Fitting a nanobody to a DUF4440 protein

How does a binder cover a surface where greasy side chains sit beside charged and polar ones? It gains by burying the greasy parts, but any polar group it takes out of water needs a new partner. That was the problem at this site on a DUF4440 domain-containing protein from Pseudomonadota.

The target sequence was: MALEEELYDIEQGFWLDGKEHFLNHVDARCLLAFPQAGEMHGMHSREEVAATATNANRWRDLRMGNRLFLNSGDDFAIISYRADVTRADGEPYAALISSAYVRRPDGWKLALHQHSPI

The starting nanobody was: EVQLVESGGGLVQPGGSLRLSCAASGFDFSLYWMSWVRQAPGKGLEWIGRILFGPYLYYNPSLKSLVTISRDNSKNTLYLQMNSLRAEDTATYYCAREKASDDDTDDFLELIEYWGQGTTVTVSS

Modelled complex:
């Protein structure tokens, strides 16, 4: 399976799957960048990122468009795409997403995730 | 020992604004969803909203235009900004911490594990 396809499968899980997906696929520390949130730009532990994956906070109706992929060497890759989703409160949400992945012995792990709402 | 201490309540005229604060201690604040809830005299609990970080901020639709929830993890403090206050906004306002574990529920009040003592806001007629 091509690396790009593998990373987009992993990425989909961060929107739709539960905490186990995050615990398996987020690096020990991950950079987050979200707009509007002074406290939301920074380095977060895997556990802090996994806290987003609760039953009360499920994204729905995910569509990933304009998918882009860049890798460098054997151990670093970036994906970027447009996400269109429904928030847990039923409101639409759209953003350009950038996610960086690093290779670890047990697989590819998310190391950066950025939202640019549109 | 988990402690949640609200402050900033008091008397305010209709049309006024208040910012409520909640000082949190005894747990790793950044790992927990936090909520604001209010109770008007003689009424039931009314959930206001909940916050974690980034896009993970949700409001009761009926109150969304009146309130803004924020937090400062470096100060272990949760905030509720209220604007354009009306007599019906007279209530005791509670800071709340949600359970670490997830329940399958449609009622956000059921997610709450710890409650503050509350701070009273009175909007004079």
């Amino acid at each position: 399976m091509a690396l790009e396809e593998e990373l987009y499968d992993i990425e989909q899980g961060f929107w739709l799957d539960g905490k186990e997906h995050f615990l398996n696929h987020v690096d020990a520390r991950c950079l987050l960048a979200f707009p509007q949130a002074g406290e939301m730009h920074g380095m977060h532990s895997r556990e802090e990122v996994a806290a987003t994956a609760t039953n009360a906070n499920r994204w729905r109706d995910l569509r990933m468009g304009n998918r882009l992929f860049l890798n460098s060497g054997d151990d670093f890759a970036i994906i970027s795409y447009r996400a269109d989703v429904t928030r847990a409160d039923g409101e639409p949400y759209a953003a350009l997403i950038s996610s960086a992945y690093v290779r670890r012995p047990d697989g590819w792990k998310l190391a950066l995730h950025q939202h640019s709402p549109i | 020992e988990v402690q949640l201490v609200e402050s900033g309540g008091g008397l305010v005229q209709p049309g006024g604004s208040l910012r409520l604060s909640c000082a949190a201690s005894g747990f790793d604040f950044s790992l927990y969803w936090m909520s604001w809830v209010r109770q008007a005299p003689g009424k039931g609990l009314e959930w206001i909203g909940r916050i974690l970080f980034g896009p993970y901020l949700y409001y009761n639709p009926s109150l969304k235009s009146l309130v803004t929830i924020s937090r400062d993890n470096s100060k272990n403090t949760l905030y509720l900004q209220m604007n354009s206050l009306r007599a019906e906004d007279t209530a005791t306002y509670y800071c709340a911490r949600e359970k670490a574990s997830d329940d399958d529920t449609d009622d956000f009040l059921e997610l709450i594990e710890y409650w503050g003592q509350g701070t009273t806001v009175t909007v004079s007629s």

All the complexes were modelled, so both the structures and the binding outcomes were computed rather than measured. Residues were numbered sequentially along each chain, without an antibody scheme. Each mutant was made from the best design so far, the parent, and compared with it.

Tyr58Met, in the binder's CDR2, was predicted to be deleterious. The tyrosine had hydrogen-bonded to target Asn57 and rested against Arg87, Ala88 and Asp89. Methionine offered neither a ring nor a hydroxyl, which may have mattered in such polar surroundings. The mutant could not be placed reliably on the target, and the parent stayed.

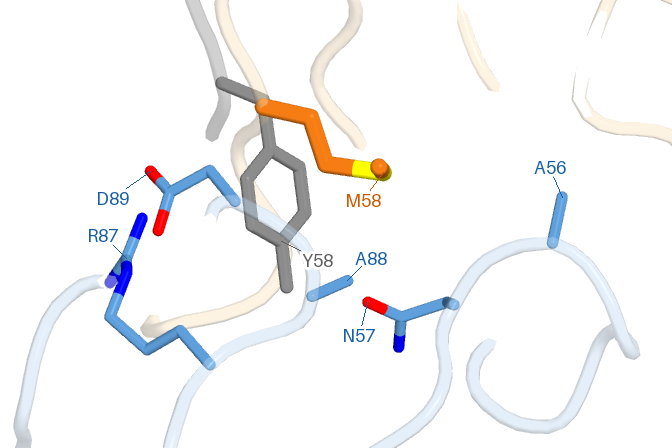
Tyr58Met, with the old side chain gray, the new one orange, and target residues including Asn57, Arg87 and Asp89 blue. Only one of the repeated predictions is pictured each time, with dashes for its possible hydrogen bonds; some don't hold up in repeat predictions, and the text doesn't count them.

Gly54Glu/Asp103Asn, spanning CDR2 and CDR3, was predicted to be damaging. Binder Gly54 had only grazed target Phe34, Ala37 and Met40, and Asp103 had just reached target Asn55. A carboxylate could have been unwelcome beside that hydrophobic patch, but with paired edits and no trustworthy pose, neither could be assigned the blame.

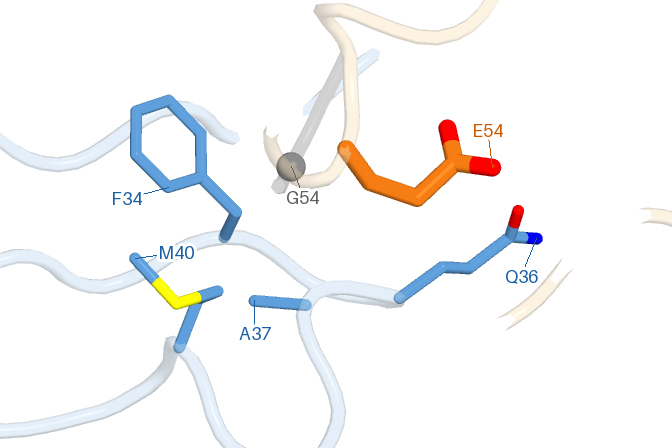
Gly54Glu beside target Phe34, Gln36, Ala37 and Met40.

Gly54Pro was also predicted to be deleterious. It left the binding pose uncertain without adding any charge. Taken with the glutamate mutant, this suggested that the loop needed glycine's small size or backbone freedom, however little the glycine itself touched.

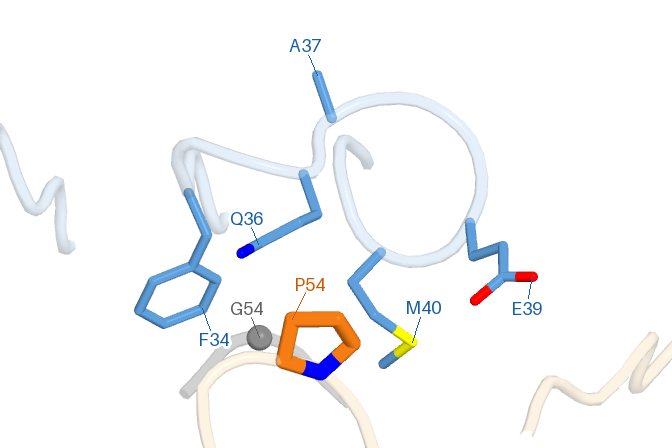
Gly54Pro with target Phe34, Ala37, Glu39 and Met40.

Phe53Val/Asp102Ser was predicted to be damaging. In CDR2, Phe53 had lain against target Leu32, Phe34, Met40 and Thr52, while in CDR3, Asp102 had touched target Thr54 and hydrogen-bonded to the backbone of Asn55. Both replacements were shorter and may have failed to reach those partners, although no dependable complex emerged to show it.

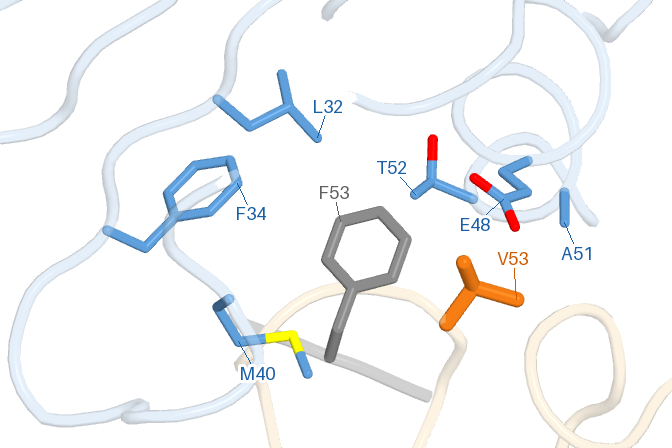
Phe53Val laid onto the parent's pose, among target Leu32, Phe34, Met40 and Thr52.

Pro55Trp, in CDR2, was predicted to be deleterious. The proline had fitted against target Phe34 and Trp59, with its backbone hydrogen-bonded to Arg87. Tryptophan brought more hydrophobic surface, yet gave no convincing placement. Perhaps it was too bulky, or the loop relied on proline's rigidity. The starting design remained the parent.

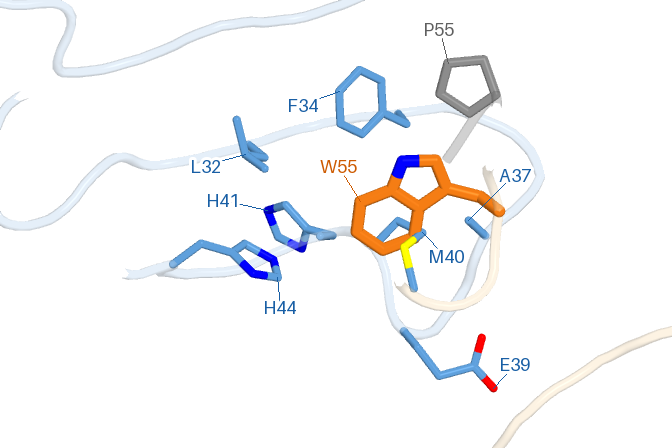
Pro55Trp laid onto the parent's pose, near target Leu32, Phe34, Met40 and His44.

Thr105Trp, in CDR3, was predicted to be beneficial. Threonine had made no lasting contact with the target, whereas tryptophan reached target Ala56. Here the large ring apparently added packing at a position with little to lose. This mutant became the parent.

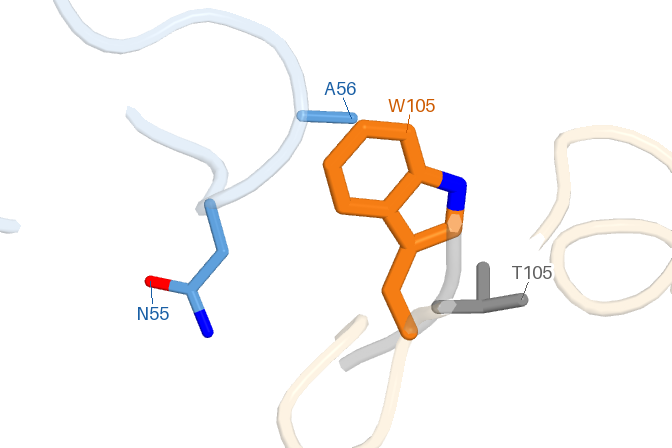
Thr105Trp next to target Asn55 and Ala56.

Leu57Tyr/Tyr58Asn, in CDR2, was predicted to be highly advantageous. In the parent, Leu57 had only brushed target Arg87. The new tyrosine lay against that arginine and hydrogen-bonded to it through both backbone and side chain. Next door, binder Asn58 gave up the old tyrosine's broad contacts for a hydrogen bond and packing with target Asp89, a natural partner for an amide donor.

The changes spread further. Binder Pro55 gained contact with target Tyr93 and His115, and binder Tyr56 with target Phe34, while Ser30 and Leu31 in CDR1 lost contact with target Glu48 and Glu47, respectively. A better seating of CDR2 seemed to outweigh those losses. The credit belonged to the pair, and both edits were carried forward.

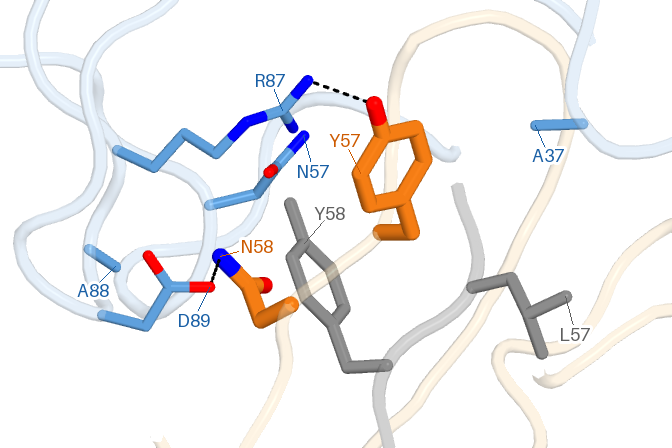
Leu57Tyr/Tyr58Asn with target Asn57, Arg87, Ala88 and Asp89.

Phe53Trp was predicted to be neutral. The indole kept the phenylalanine's hydrophobic partners and added target Val49, while binder Tyr56 lost contact with target Phe34. The patch apparently had room for a larger aromatic ring but offered no net reward for it, so the parent kept Phe53.

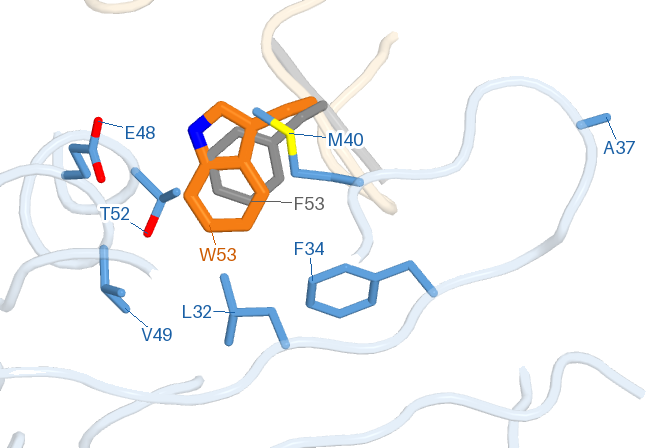
Phe53Trp among target Leu32, Phe34, Met40, Val49 and Thr52.

Tyr57Ile was predicted to be deleterious. Isoleucine preserved the backbone hydrogen bond to target Arg87 but lost the side-chain bond and the packing. Elsewhere, binder Tyr56 parted from target Phe34, and framework Lys64 stopped packing against target Glu91. This pointed to a real contribution from tyrosine's ring and hydroxyl, and Tyr57 was retained.

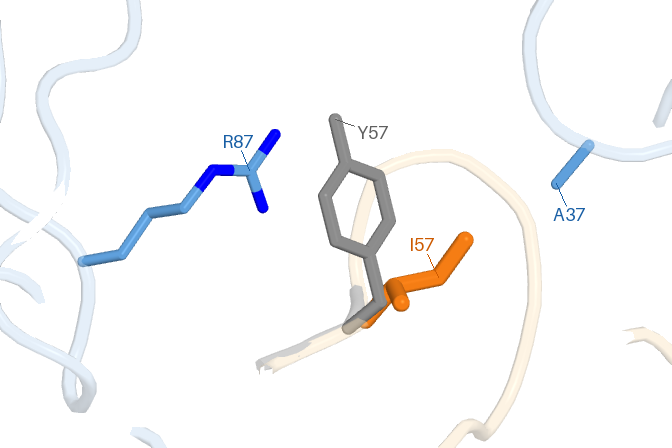
Tyr57Ile beside target Ala37 and Arg87.

In CDR3, Phe108Pro was predicted to be damaging. The phenyl ring had covered target Ala88, while proline made no consistent contact, and binder Trp105 also lost its contact with target Asn55. Proline may have both removed useful surface and bent the loop.

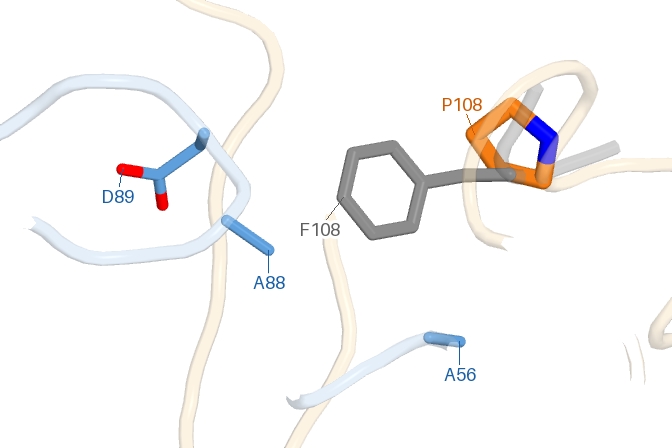
Phe108Pro with target Ala56, Ala88 and Asp89.

Phe108Leu was likewise predicted to be deleterious. Leucine did not hold the contact with target Ala88 and only skimmed Ala56. Since leucine lacked proline's backbone restriction, the simplest explanation for both mutants was the loss of the ring's reach and flat face. Phe108 stayed.

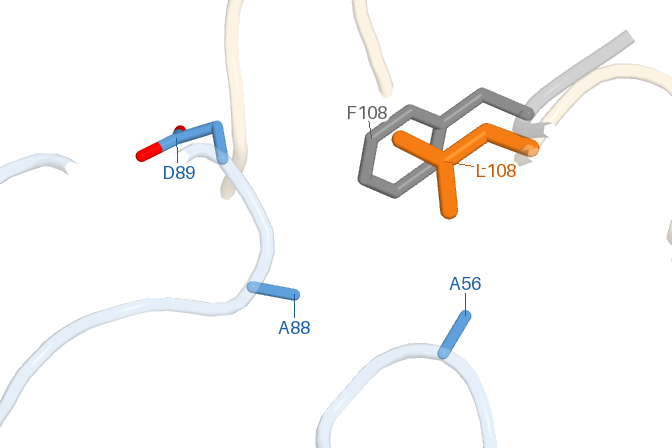
Phe108Leu with target Ala56, Ala88 and Asp89.

Tyr57Arg/Asn58Tyr was predicted to be severely damaging. Binder Arg57 formed a salt bridge with target Glu39, but kept only the backbone bond to target Arg87. The restored Tyr58 regained its broad packing without the hydrogen bond to target Asp89. Binder Tyr59 also lost its backbone bond to that aspartate, and binder Tyr56 and Phe108 came away from target Phe34 and Ala88. The new salt bridge evidently did not repay these losses, and the pair was dropped.

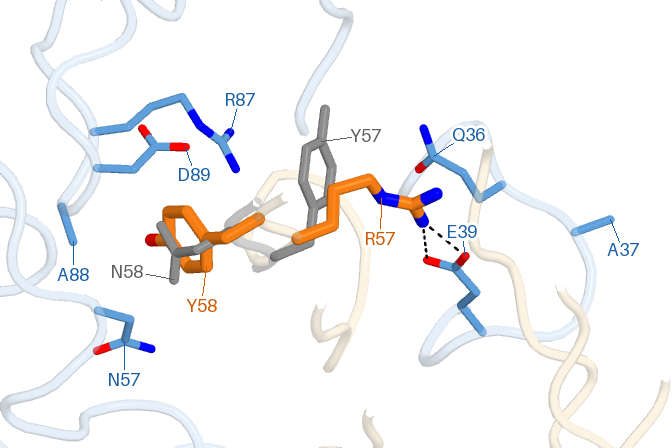
Tyr57Arg/Asn58Tyr near target Glu39, Asn57, Arg87 and Asp89.

Tyr57Asp was predicted to be strongly deleterious. An acid beside target Arg87 might have looked like an obvious match, but the mutant had no credible binding pose. Aspartate may have been too short to replace a ring lying along the arginine, and costly to strip of water. The parent was unchanged.

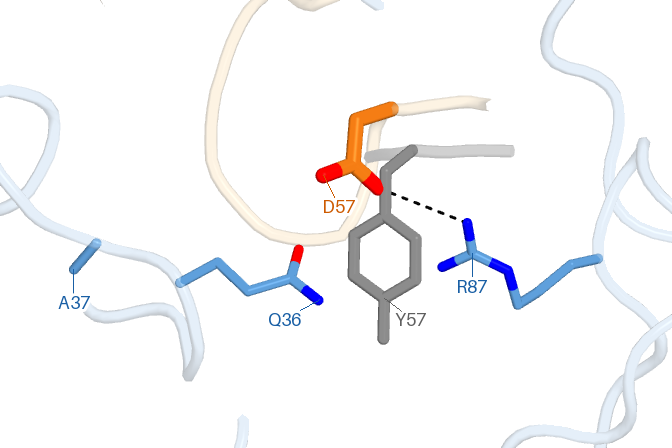
Tyr57Asp with target Gln36, Ala37 and Arg87.

Leu52Phe, in CDR2, was predicted to be advantageous. Both side chains rested on Ala51 and Thr52 in a target helix, so their partners alone did not explain the gain. Around them, binder Trp33 moved its hydrogen bond from the backbone of target Ala51 to that of Thr52, binder Trp105 gained packing against target Arg58, and binder Tyr56 left target Phe34. The ring may have fitted the helix more snugly. This mutant became the parent.

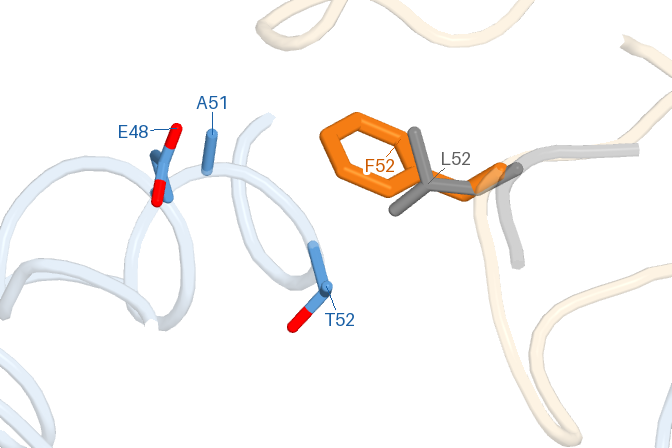
Leu52Phe beside target Glu48, Ala51 and Thr52.

Tyr57Ile/Trp105Thr was predicted to be very damaging. Isoleucine again kept only the backbone bond to target Arg87. Trp105 had leaned on target Arg58 and made a backbone hydrogen bond to it, whereas threonine scarcely reached target Ala56. Binder Asp104 lost its salt bridge to target Arg58, binder Phe108 left target Asp89, and binder Asp72 came near the like charge of target Glu39. The pair seemed to loosen CDR2 and CDR3 together, and it was not kept.

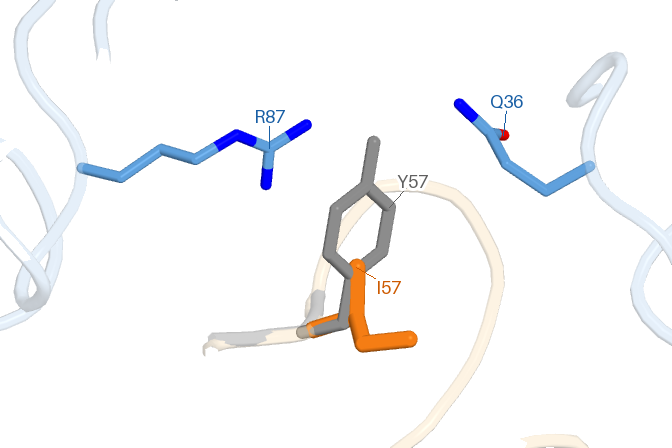
Tyr57Ile with target Gln36 and Arg87.

Asn58Pro was predicted to be deleterious. With no hydrogen to donate, proline lost the bond to target Asp89, and the binder shifted. Binder Pro55 and Tyr57 lost their backbone bonds to target Arg87, and binder Tyr56 left target Thr52. New contacts from binder Ser30, Arg50 and Phe53 to target Glu48, Ala56 and His44, respectively, apparently did not compensate, and the parent stood.

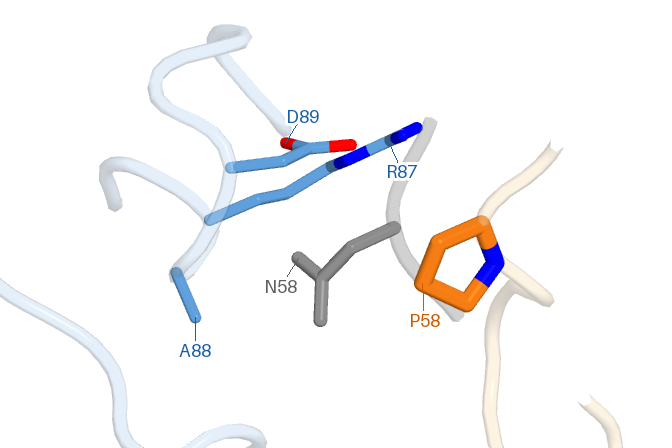
Asn58Pro beside target Arg87, Ala88 and Asp89.

The best design overall therefore carried Leu52Phe/Leu57Tyr/Tyr58Asn/Thr105Trp. Together these edits were predicted to be strongly beneficial relative to the start, and the interface was modelled with confidence.

Its sequence was: EVQLVESGGGLVQPGGSLRLSCAASGFDFSLYWMSWVRQAPGKGLEWIGRIFFGPYYNYNPSLKSLVTISRDNSKNTLYLQMNSLRAEDTATYYCAREKASDDDWDDFLELIEYWGQGTTVTVSS

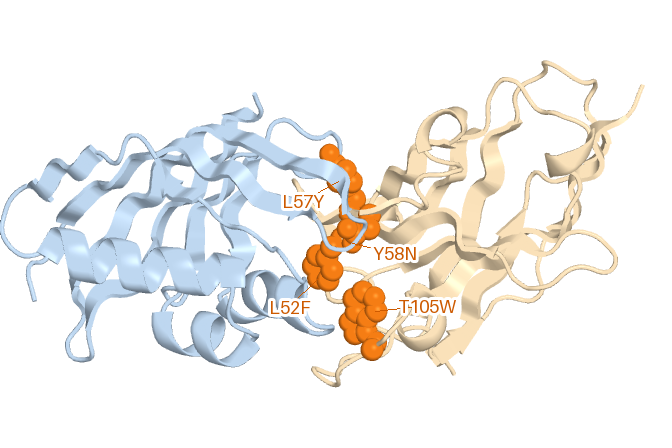
The whole final complex, with the target pale blue, the binder pale orange, and side chains that differ from the start as orange spheres.

So what did this target want from a binder? The predictions favored a CDR2 with a hydrophobic stretch followed by a polar one. The first had phenylalanine at 52 against the target helix, phenylalanine or tryptophan at 53 on target Leu32 and Phe34, and a compact Gly54 and Pro55 leading into Tyr56. The second had tyrosine at 57 along target Arg87 and, in its company, asparagine at 58 bonded to target Asp89. In CDR3, they favored large aromatic rings, with tryptophan at 105 against target Arg58 and phenylalanine at 108 over target Ala88 and Asp89.

The predictions argued against disturbing that glycine and proline, trading Tyr57 for an aliphatic or charged residue, placing proline at 58, or shrinking the CDR3 rings. Above all, they favored keeping the packing and hydrogen bonds around target Arg87 and Asp89 over gaining new contacts at their expense.